Biochemist: The target is a cyclic nucleotide-binding domain-containing protein from Nitrospirota, possibly just one domain of it: MRRIAVKETYKDGQVIFKESSYGEGTYVILSGKVHIVKKVKNVDLVIATLEKGDYFGEMSYLDRQPRSASAVAVGDVQCGLLDKNFLEDEINKTSEEFKLILTTLVERLRQTTSQLVSLTAENHILRK

The starting nanobody, numbered sequentially along its chain, is: QVQLVESGGGSVQAGGSLRLSCVASGDIFSFYIMGWFRQAPGKEREGVAALNVRTGKTYYADSVKGRFTVSLDNAKNTVYLQMNSLKPEDTALYYCAASKKPSLFPLDPELMHYWGQGTQVTVSA

In silico complex, binder last:
């Protein structure tokens, strides 16, 4: 069974996907690093730095909402795009109740991240 | 600074058994997955057997299920591969590997962070 549908390469600074765009692809980093970036009031905030073996893009897959942040390559990056059939098969092994719990957690993560980013931007402005 | 050192390779006739050992040293407390991979001449490296060192769950390639057993001795920081009912197609260079991340693909060589040098297993007809 193929679990990675396609391998993609990116050069330093290339955008893998952009905040607020539509897409449900989930990625795993095979080499290099990826910044997760949110824009708030003309400030780009790096909210996470991911490395080999880390997954990203999973929230949009789980809750079918737009990308909550941008994913940007740091140096040369290779990613594997996970096969949709593999992910659906794994999710379908779980109960509807567990899927609801997962979706609820994703919603709370989006809300918490938004609040932290807003507070961080406010502190940056106040310290100027 | 992580080192993985394999031993126990050799030659055996079909139907025979071998036990591979992999001793881990260095900053090994970050490991999530340890396992065995193999590469036959002219073929790509493939996963054989692995375990999650934190839960004890094991994973096997279909071609070795029922014949191979992976295990861990935490006191010795050693992972073993017991290979029974060996076949000529099991002939390969066997590598120990470890990952420092949880993984949906514990048998995918591209997601391993540390590798040993390999130990040769040769199975004659």
């Amino acid at each position: 069974m193929r679990r990675i549908a396609v391998k993609e390469t990116y050069k330093d600074g290339q955008v893998i996907f952009k905040e607020s765009s539509y897409g449900e692809g989930t990625y795993v980093i095979l080499s290099g690093k990826v910044h997760i970036v949110k824009k708030v009031k003309n400030v780009d905030l790096v909210i996470a730095t991911l490395e080999k073996g880390d997954y990203f893009g999973e929230m949009s897959y789980l809750d079918r909402q737009p990308r909550s942040a941008s994913a940007v390559a740091v140096g040369d990056v290779q990613c594997g795009l996970l096969d949709k059939n593999f992910l659906e098969d794994e999710i379908n092994k779980t109960s509807e109740e567990f899927k609801l719990i997962l979706t609820t957690l994703v919603e709370r993560l989006r809300q918490t991240t938004s609040q932290l980013v807003s507070l961080t931007a406010e502190n940056h402005i106040l310290r100027k | 600074q992580v080192q993985l050192v394999e031993s126990g390779g050799g030659s055996v006739q079909a139907g025979g058994s071998l036990r591979l050992s992999c001793v881990a040293s260095g900053d090994i407390f970050s490991f999530y997955i340890m396992g065995w991979f193999r590469q036959a001449p002219g073929k790509e490296r493939e996963g054989v057997a692995a375990l999650n060192v934190r839960t004890g769950k094991t994973y096997y390639a279909d071609s070795v299920k029922g014949r191979f057993t992976v295990s861990l001795d935490n006191a010795k920081n050693t992972v073993y591969l017991q290979m029974n009912s060996l076949k000529p197609e099991d002939t390969a260079l066997y590598y120990c590997a470890a990952s420092k991340k949880p993984s949906l693909f514990p048998l995918d060589p591209e997601l391993m962070h540390y590798w040993g040098q390999g130990t040769q297993v040769t199975v004659s007809a």

Structural biologist: All structures here are computed, and every change in binding reflects a model's assessment of the predicted interface rather than a measurement.

Biochemist: What does the first replacement, E110→D in the binder's CDR3, do?

Structural biologist: By the model, the design is about as likely to bind. The shorter aspartate still forms glutamate's salt bridge with the target's K7. The starting design remains the running best.

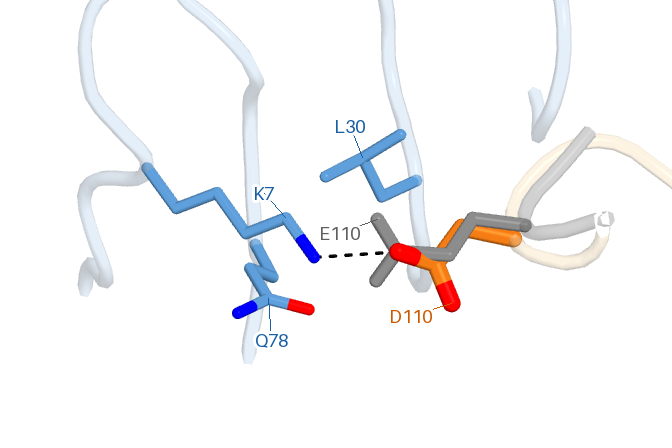
E110→D near the target's K7, L30 and Q78, with the old side chain gray, the new one orange and target residues blue. Throughout, dashed lines are the polar contacts of just the one model drawn; the text counts only contacts that most of the models share.

Biochemist: What about L104→R, in the same loop?

Structural biologist: Binding becomes far less likely, by the model. Leucine packs against the target's Y55 and hydrogen-bonds to it through the backbone. With arginine no reliable pose emerges, perhaps because a charge suits this greasy spot poorly.

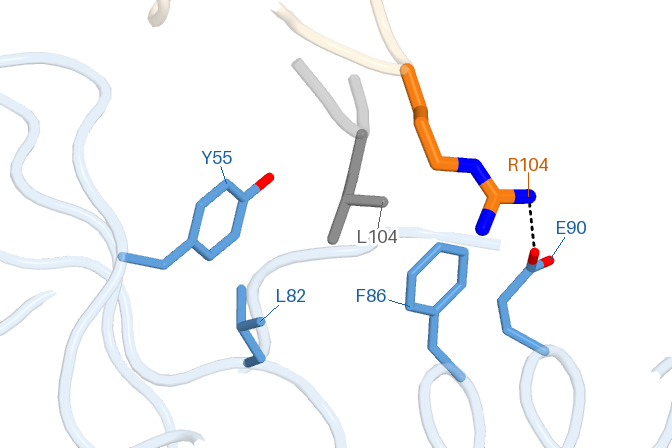
L104→R with the target's Y55, L82, F86 and E90.

Biochemist: And L104→I?

Structural biologist: The predicted chance of binding hardly moves. Isoleucine preserves both interactions with the target's Y55 and also reaches its F86. The extra contact brings no clear gain, so leucine stays.

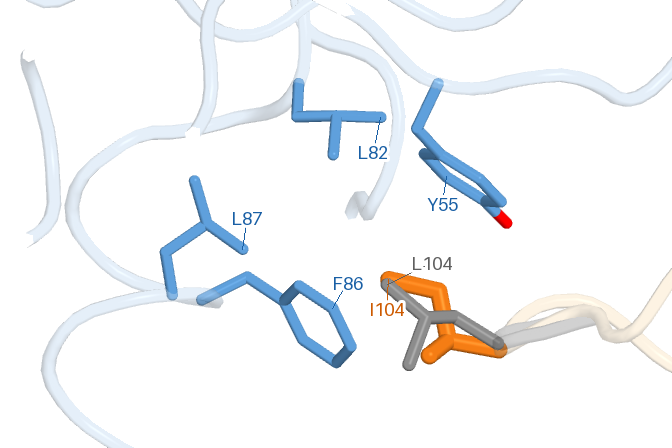
L104→I with the target's Y55, L82, F86 and L87.

Biochemist: How does S103→R/L104→N fare?

Structural biologist: The model finds it much less likely to bind and cannot place it with confidence. The binder's S103 only grazes the target's Y55, while L104 lies against that ring. Added bulk at 103 or polarity at 104 could be responsible.

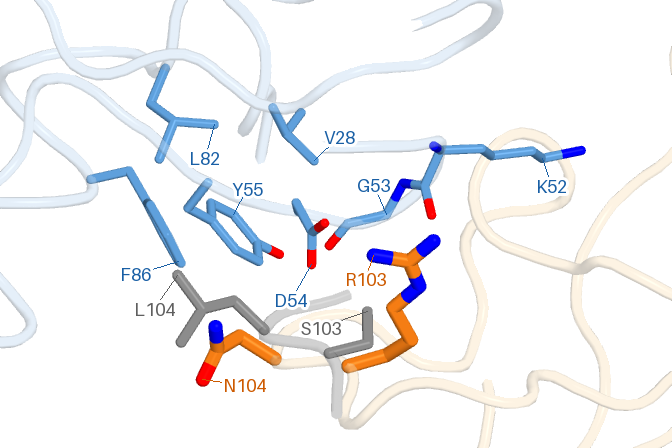
S103→R/L104→N laid onto the earlier design's pose, with the target's V28, K52, G53, D54, Y55, L82 and F86.

Biochemist: What happens with S103→E alone?

Structural biologist: It is less likely to bind, by the model, and its pose is uncertain. Serine's faint contact with the target's Y55 explains little, though a larger, charged group may be hard to accommodate there.

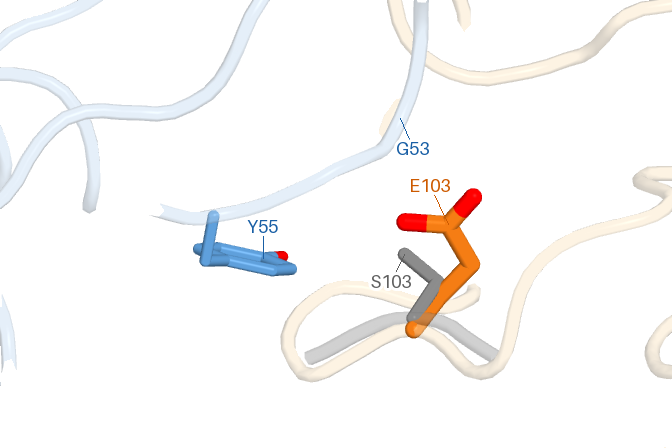
S103→E with the target's G53 and Y55.

Biochemist: And the pair P102→I/L104→M?

Structural biologist: The model sees essentially no change in the likelihood of binding. Like proline, isoleucine just brushes the target's G53 and Y55. Methionine retains the backbone bond and packing with Y55 and adds contact with the target's F86. The starting design still stands.

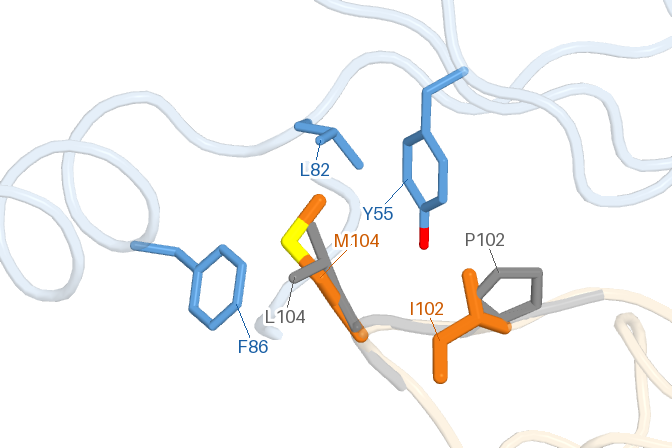
P102→I/L104→M with the target's Y55, L82 and F86.

Biochemist: The next round brings D108→E/H113→F, both in CDR3.

Structural biologist: This design is more likely to bind, by the model, and becomes the running best. Aspartate scarcely reaches the target's I4, whereas the longer glutamate packs on it and forms a salt bridge with the target's K7. Phenylalanine rests against the target's K52 as histidine does, but gives up the hydrogen bond to its backbone.

Nearby, the binder's L104 gains contact with the target's F86, and F105 with the target's R2, although the binder's K57 now sits near that like-charged arginine. The new salt bridge plausibly helps, but neither replacement can be credited alone.

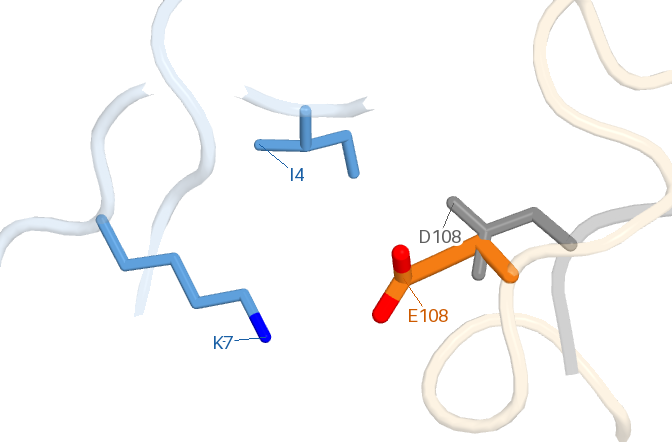
D108→E with the target's I4 and K7.

Biochemist: On that background, what does F105→W do?

Structural biologist: It makes binding less likely, by the model. Phenylalanine touches the target's R2, R3, I4, L82 and F86, and tryptophan retains only R3. The larger ring probably cannot settle into the same space, so phenylalanine stays.

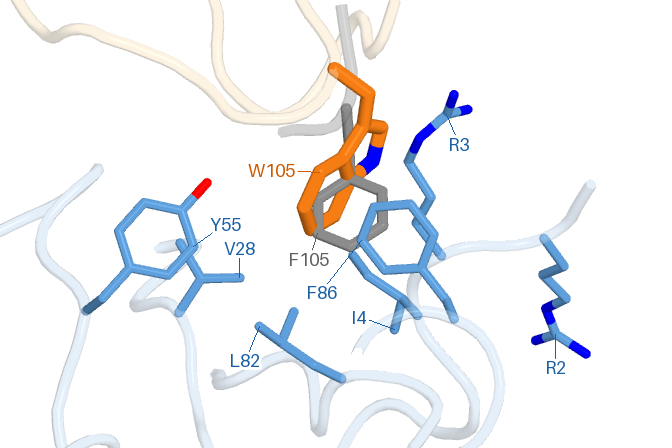
F105→W with the target's R2, R3, I4, V28, Y55, L82 and F86.

Biochemist: What about P102→W/L111→R?

Structural biologist: The modelled chance of binding drops sharply, with no dependable pose. The binder's P102 is only marginally in contact with the target's Y55, while L111 packs on the target's L30. Putting a charge against that leucine may be costly, but so may tryptophan's bulk.

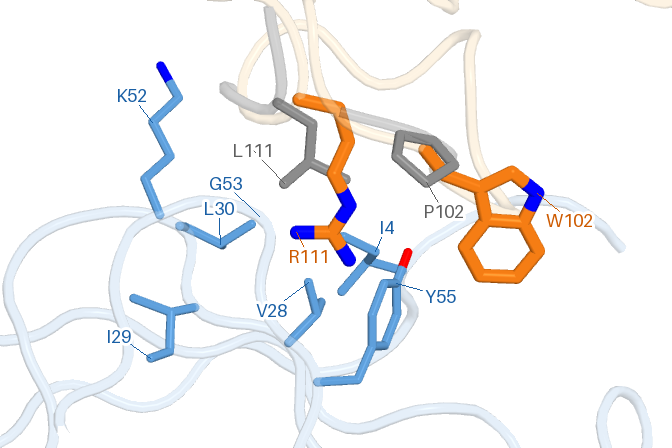
P102→W/L111→R laid onto the earlier design's pose, with the target's I4, V28, I29, L30, K52, G53 and Y55.

Biochemist: And L104→F?

Structural biologist: It is about as likely to bind as the running best, by the model, and is not kept. The ring repeats leucine's contacts with the target's Y55 and F86, backbone bond included, and the binder's L107 picks up the target's M1. Position 104 seems to accept several hydrophobic shapes.

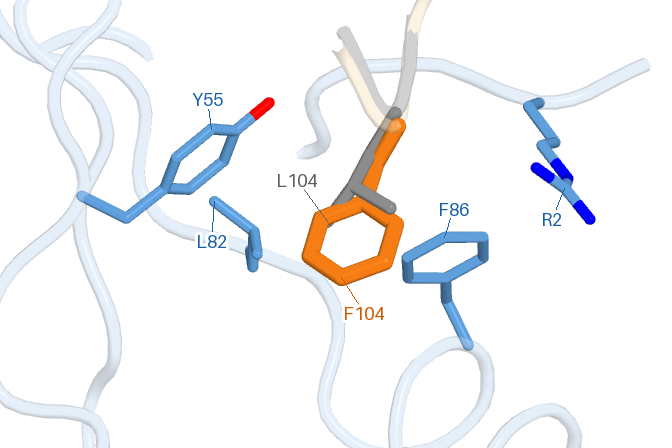
L104→F with the target's R2, Y55, L82 and F86.

Biochemist: How does S103→Y turn out?

Structural biologist: By the model, it is far less likely to bind. Tyrosine packs on the target's G53 and Y55, where serine has only a glancing contact, but the binder's F105 loses the target's R2 and I4. Together with the glutamate result, this suggests that larger side chains at 103 disturb the loop's fit.

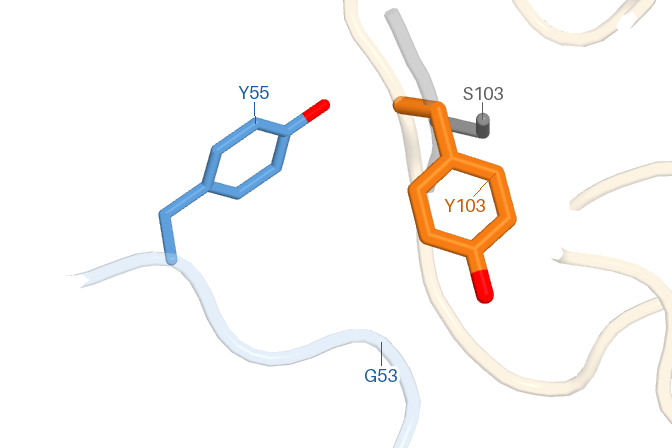
S103→Y with the target's G53 and Y55.

Biochemist: What does F113→L give?

Structural biologist: A design the model considers much less likely to bind and cannot position reliably. Phenylalanine lies against the target's K52, and a flat ring may cover lysine's long side chain better than leucine can.

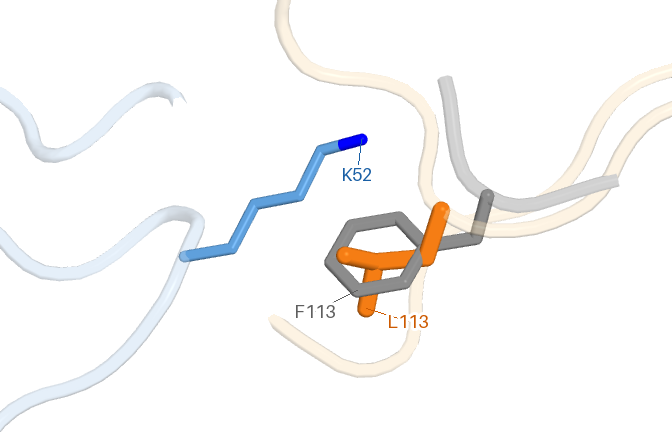
F113→L with the target's K52.

Biochemist: And F105→V?

Structural biologist: Binding is more likely, by the model, making this the new running best. Valine keeps the target's R3 and I4 but lets go of R2, L82 and F86. The binder's L104 also loses F86, yet gains a backbone hydrogen bond to the target's R3, and the binder's K57 is no longer close to the target's R2. A smaller side chain may let the backbones meet more closely, consistent with tryptophan's poorer showing.

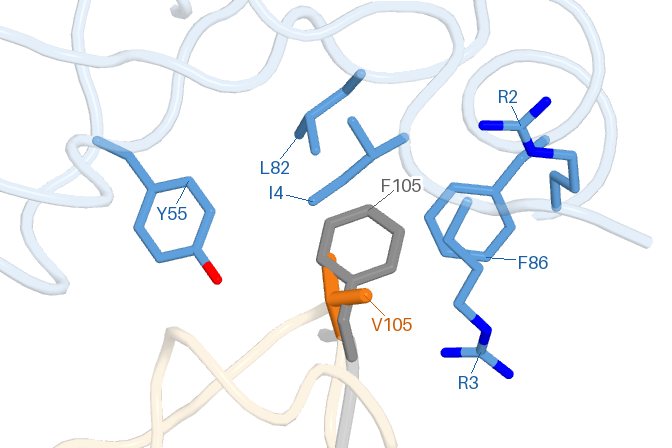
F105→V with the target's R2, R3, I4, Y55, L82 and F86.

Biochemist: With valine in place, what about F113→I?

Structural biologist: The model rates binding far less likely. Isoleucine makes no lasting contact with the target, so the packing on its K52 disappears. The binder's M112 loses its backbone bond to that lysine, and L111 loses the target's V28. Fresh contacts elsewhere don't compensate, suggesting that a ring at 113 steadies this end of the loop.

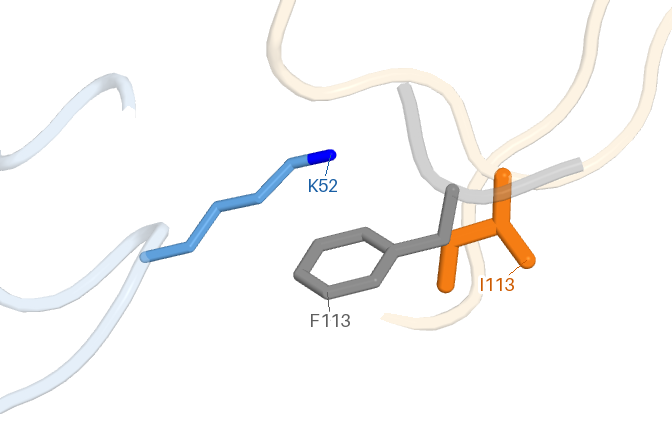
F113→I with the target's K52.

Biochemist: What comes of E108→I/E110→Y?

Structural biologist: It is much less likely to bind, by the model, and has no trustworthy pose. Both glutamates form salt bridges with the target's K7, and this pair removes them together. Leaving the lysine without a partner could explain the drop, as could a poor fit of either new side chain.

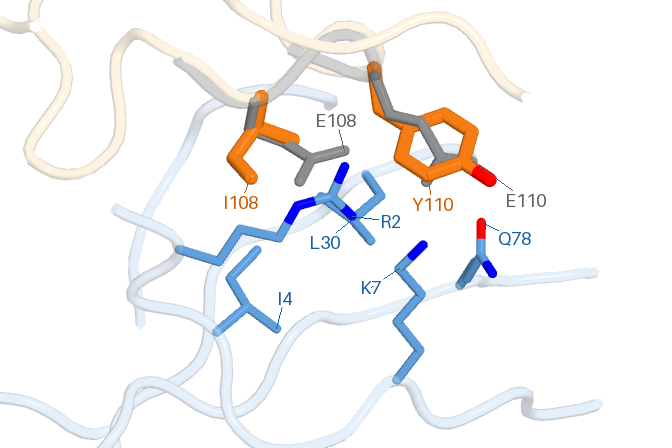
E108→I/E110→Y with the target's R2, I4, K7, L30 and Q78.

Biochemist: And E110→L on its own?

Structural biologist: By the model, this one is more likely to bind, and it takes over as the running best. Leucine trades the salt bridge for packing against the target's K7, while keeping the contact with the target's L30 and the backbone bond to its K52. With the binder's E108 still pairing with K7, a nonpolar neighbor for L30 may be worth more than a second acid.

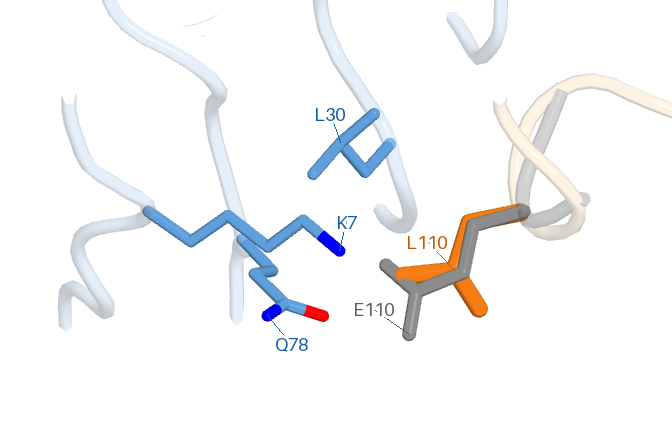
E110→L with the target's K7, L30 and Q78.

Biochemist: What does L104→P do?

Structural biologist: The predicted likelihood of binding falls steeply, so leucine stays. Proline still packs on the target's Y55 and keeps the backbone bond to its R3, but the backbone bond to Y55 is gone. Proline has no amide hydrogen to donate, which probably explains the loss.

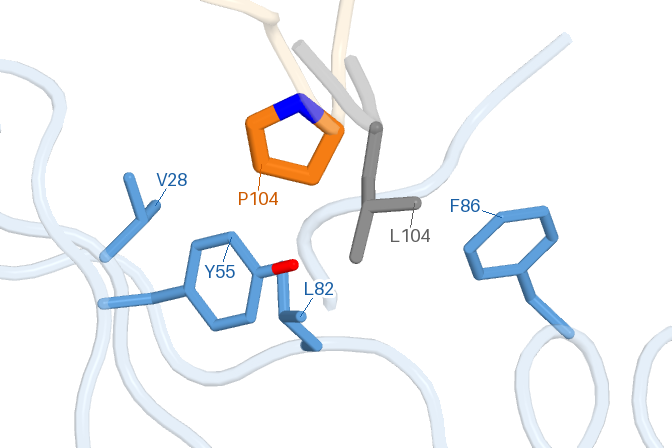
L104→P with the target's V28, Y55, L82 and F86.

Biochemist: Which design is best overall?

Structural biologist: The one carrying F105→V/D108→E/E110→L/H113→F. By the model, it is far more likely to bind than the starting design, and its interface is confidently predicted. Its sequence is: QVQLVESGGGSVQAGGSLRLSCVASGDIFSFYIMGWFRQAPGKEREGVAALNVRTGKTYYADSVKGRFTVSLDNAKNTVYLQMNSLKPEDTALYYCAASKKPSLVPLEPLLMFYWGQGTQVTVSA

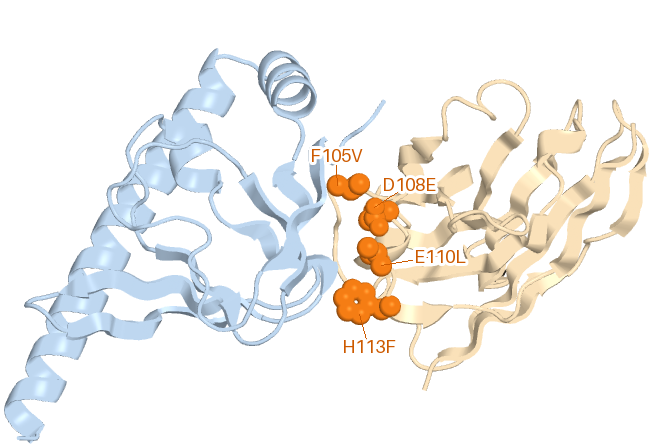
The whole final complex, with the target pale blue, the binder pale orange and side chains that differ from the start shown as orange spheres.

Biochemist: So what does this target want from a binder?

Structural biologist: The predictions favor a CDR3 that combines backbone hydrogen bonds with well-sized hydrophobic side chains. Binder position 104 bonds to the target's R3 and Y55, and suits leucine, with isoleucine, methionine and phenylalanine comparable on earlier backgrounds. At 105, compact valine is preferred against the target's R3 and I4. Leucines at 110 and 111 cover the target's L30, the backbone at 110 and 112 holds its K52, and a ring at 113 rests on that lysine. The binder's E108 and K101 supply salt bridges to the target's K7 and D54, respectively.

The predictions disfavor arginine or proline at 104, large or charged replacements for S103, tryptophan at 105, and leucine or isoleucine at 113. Removing both acids beside the target's K7 or putting a charge at 111 also looks risky, although each appears only alongside other changes.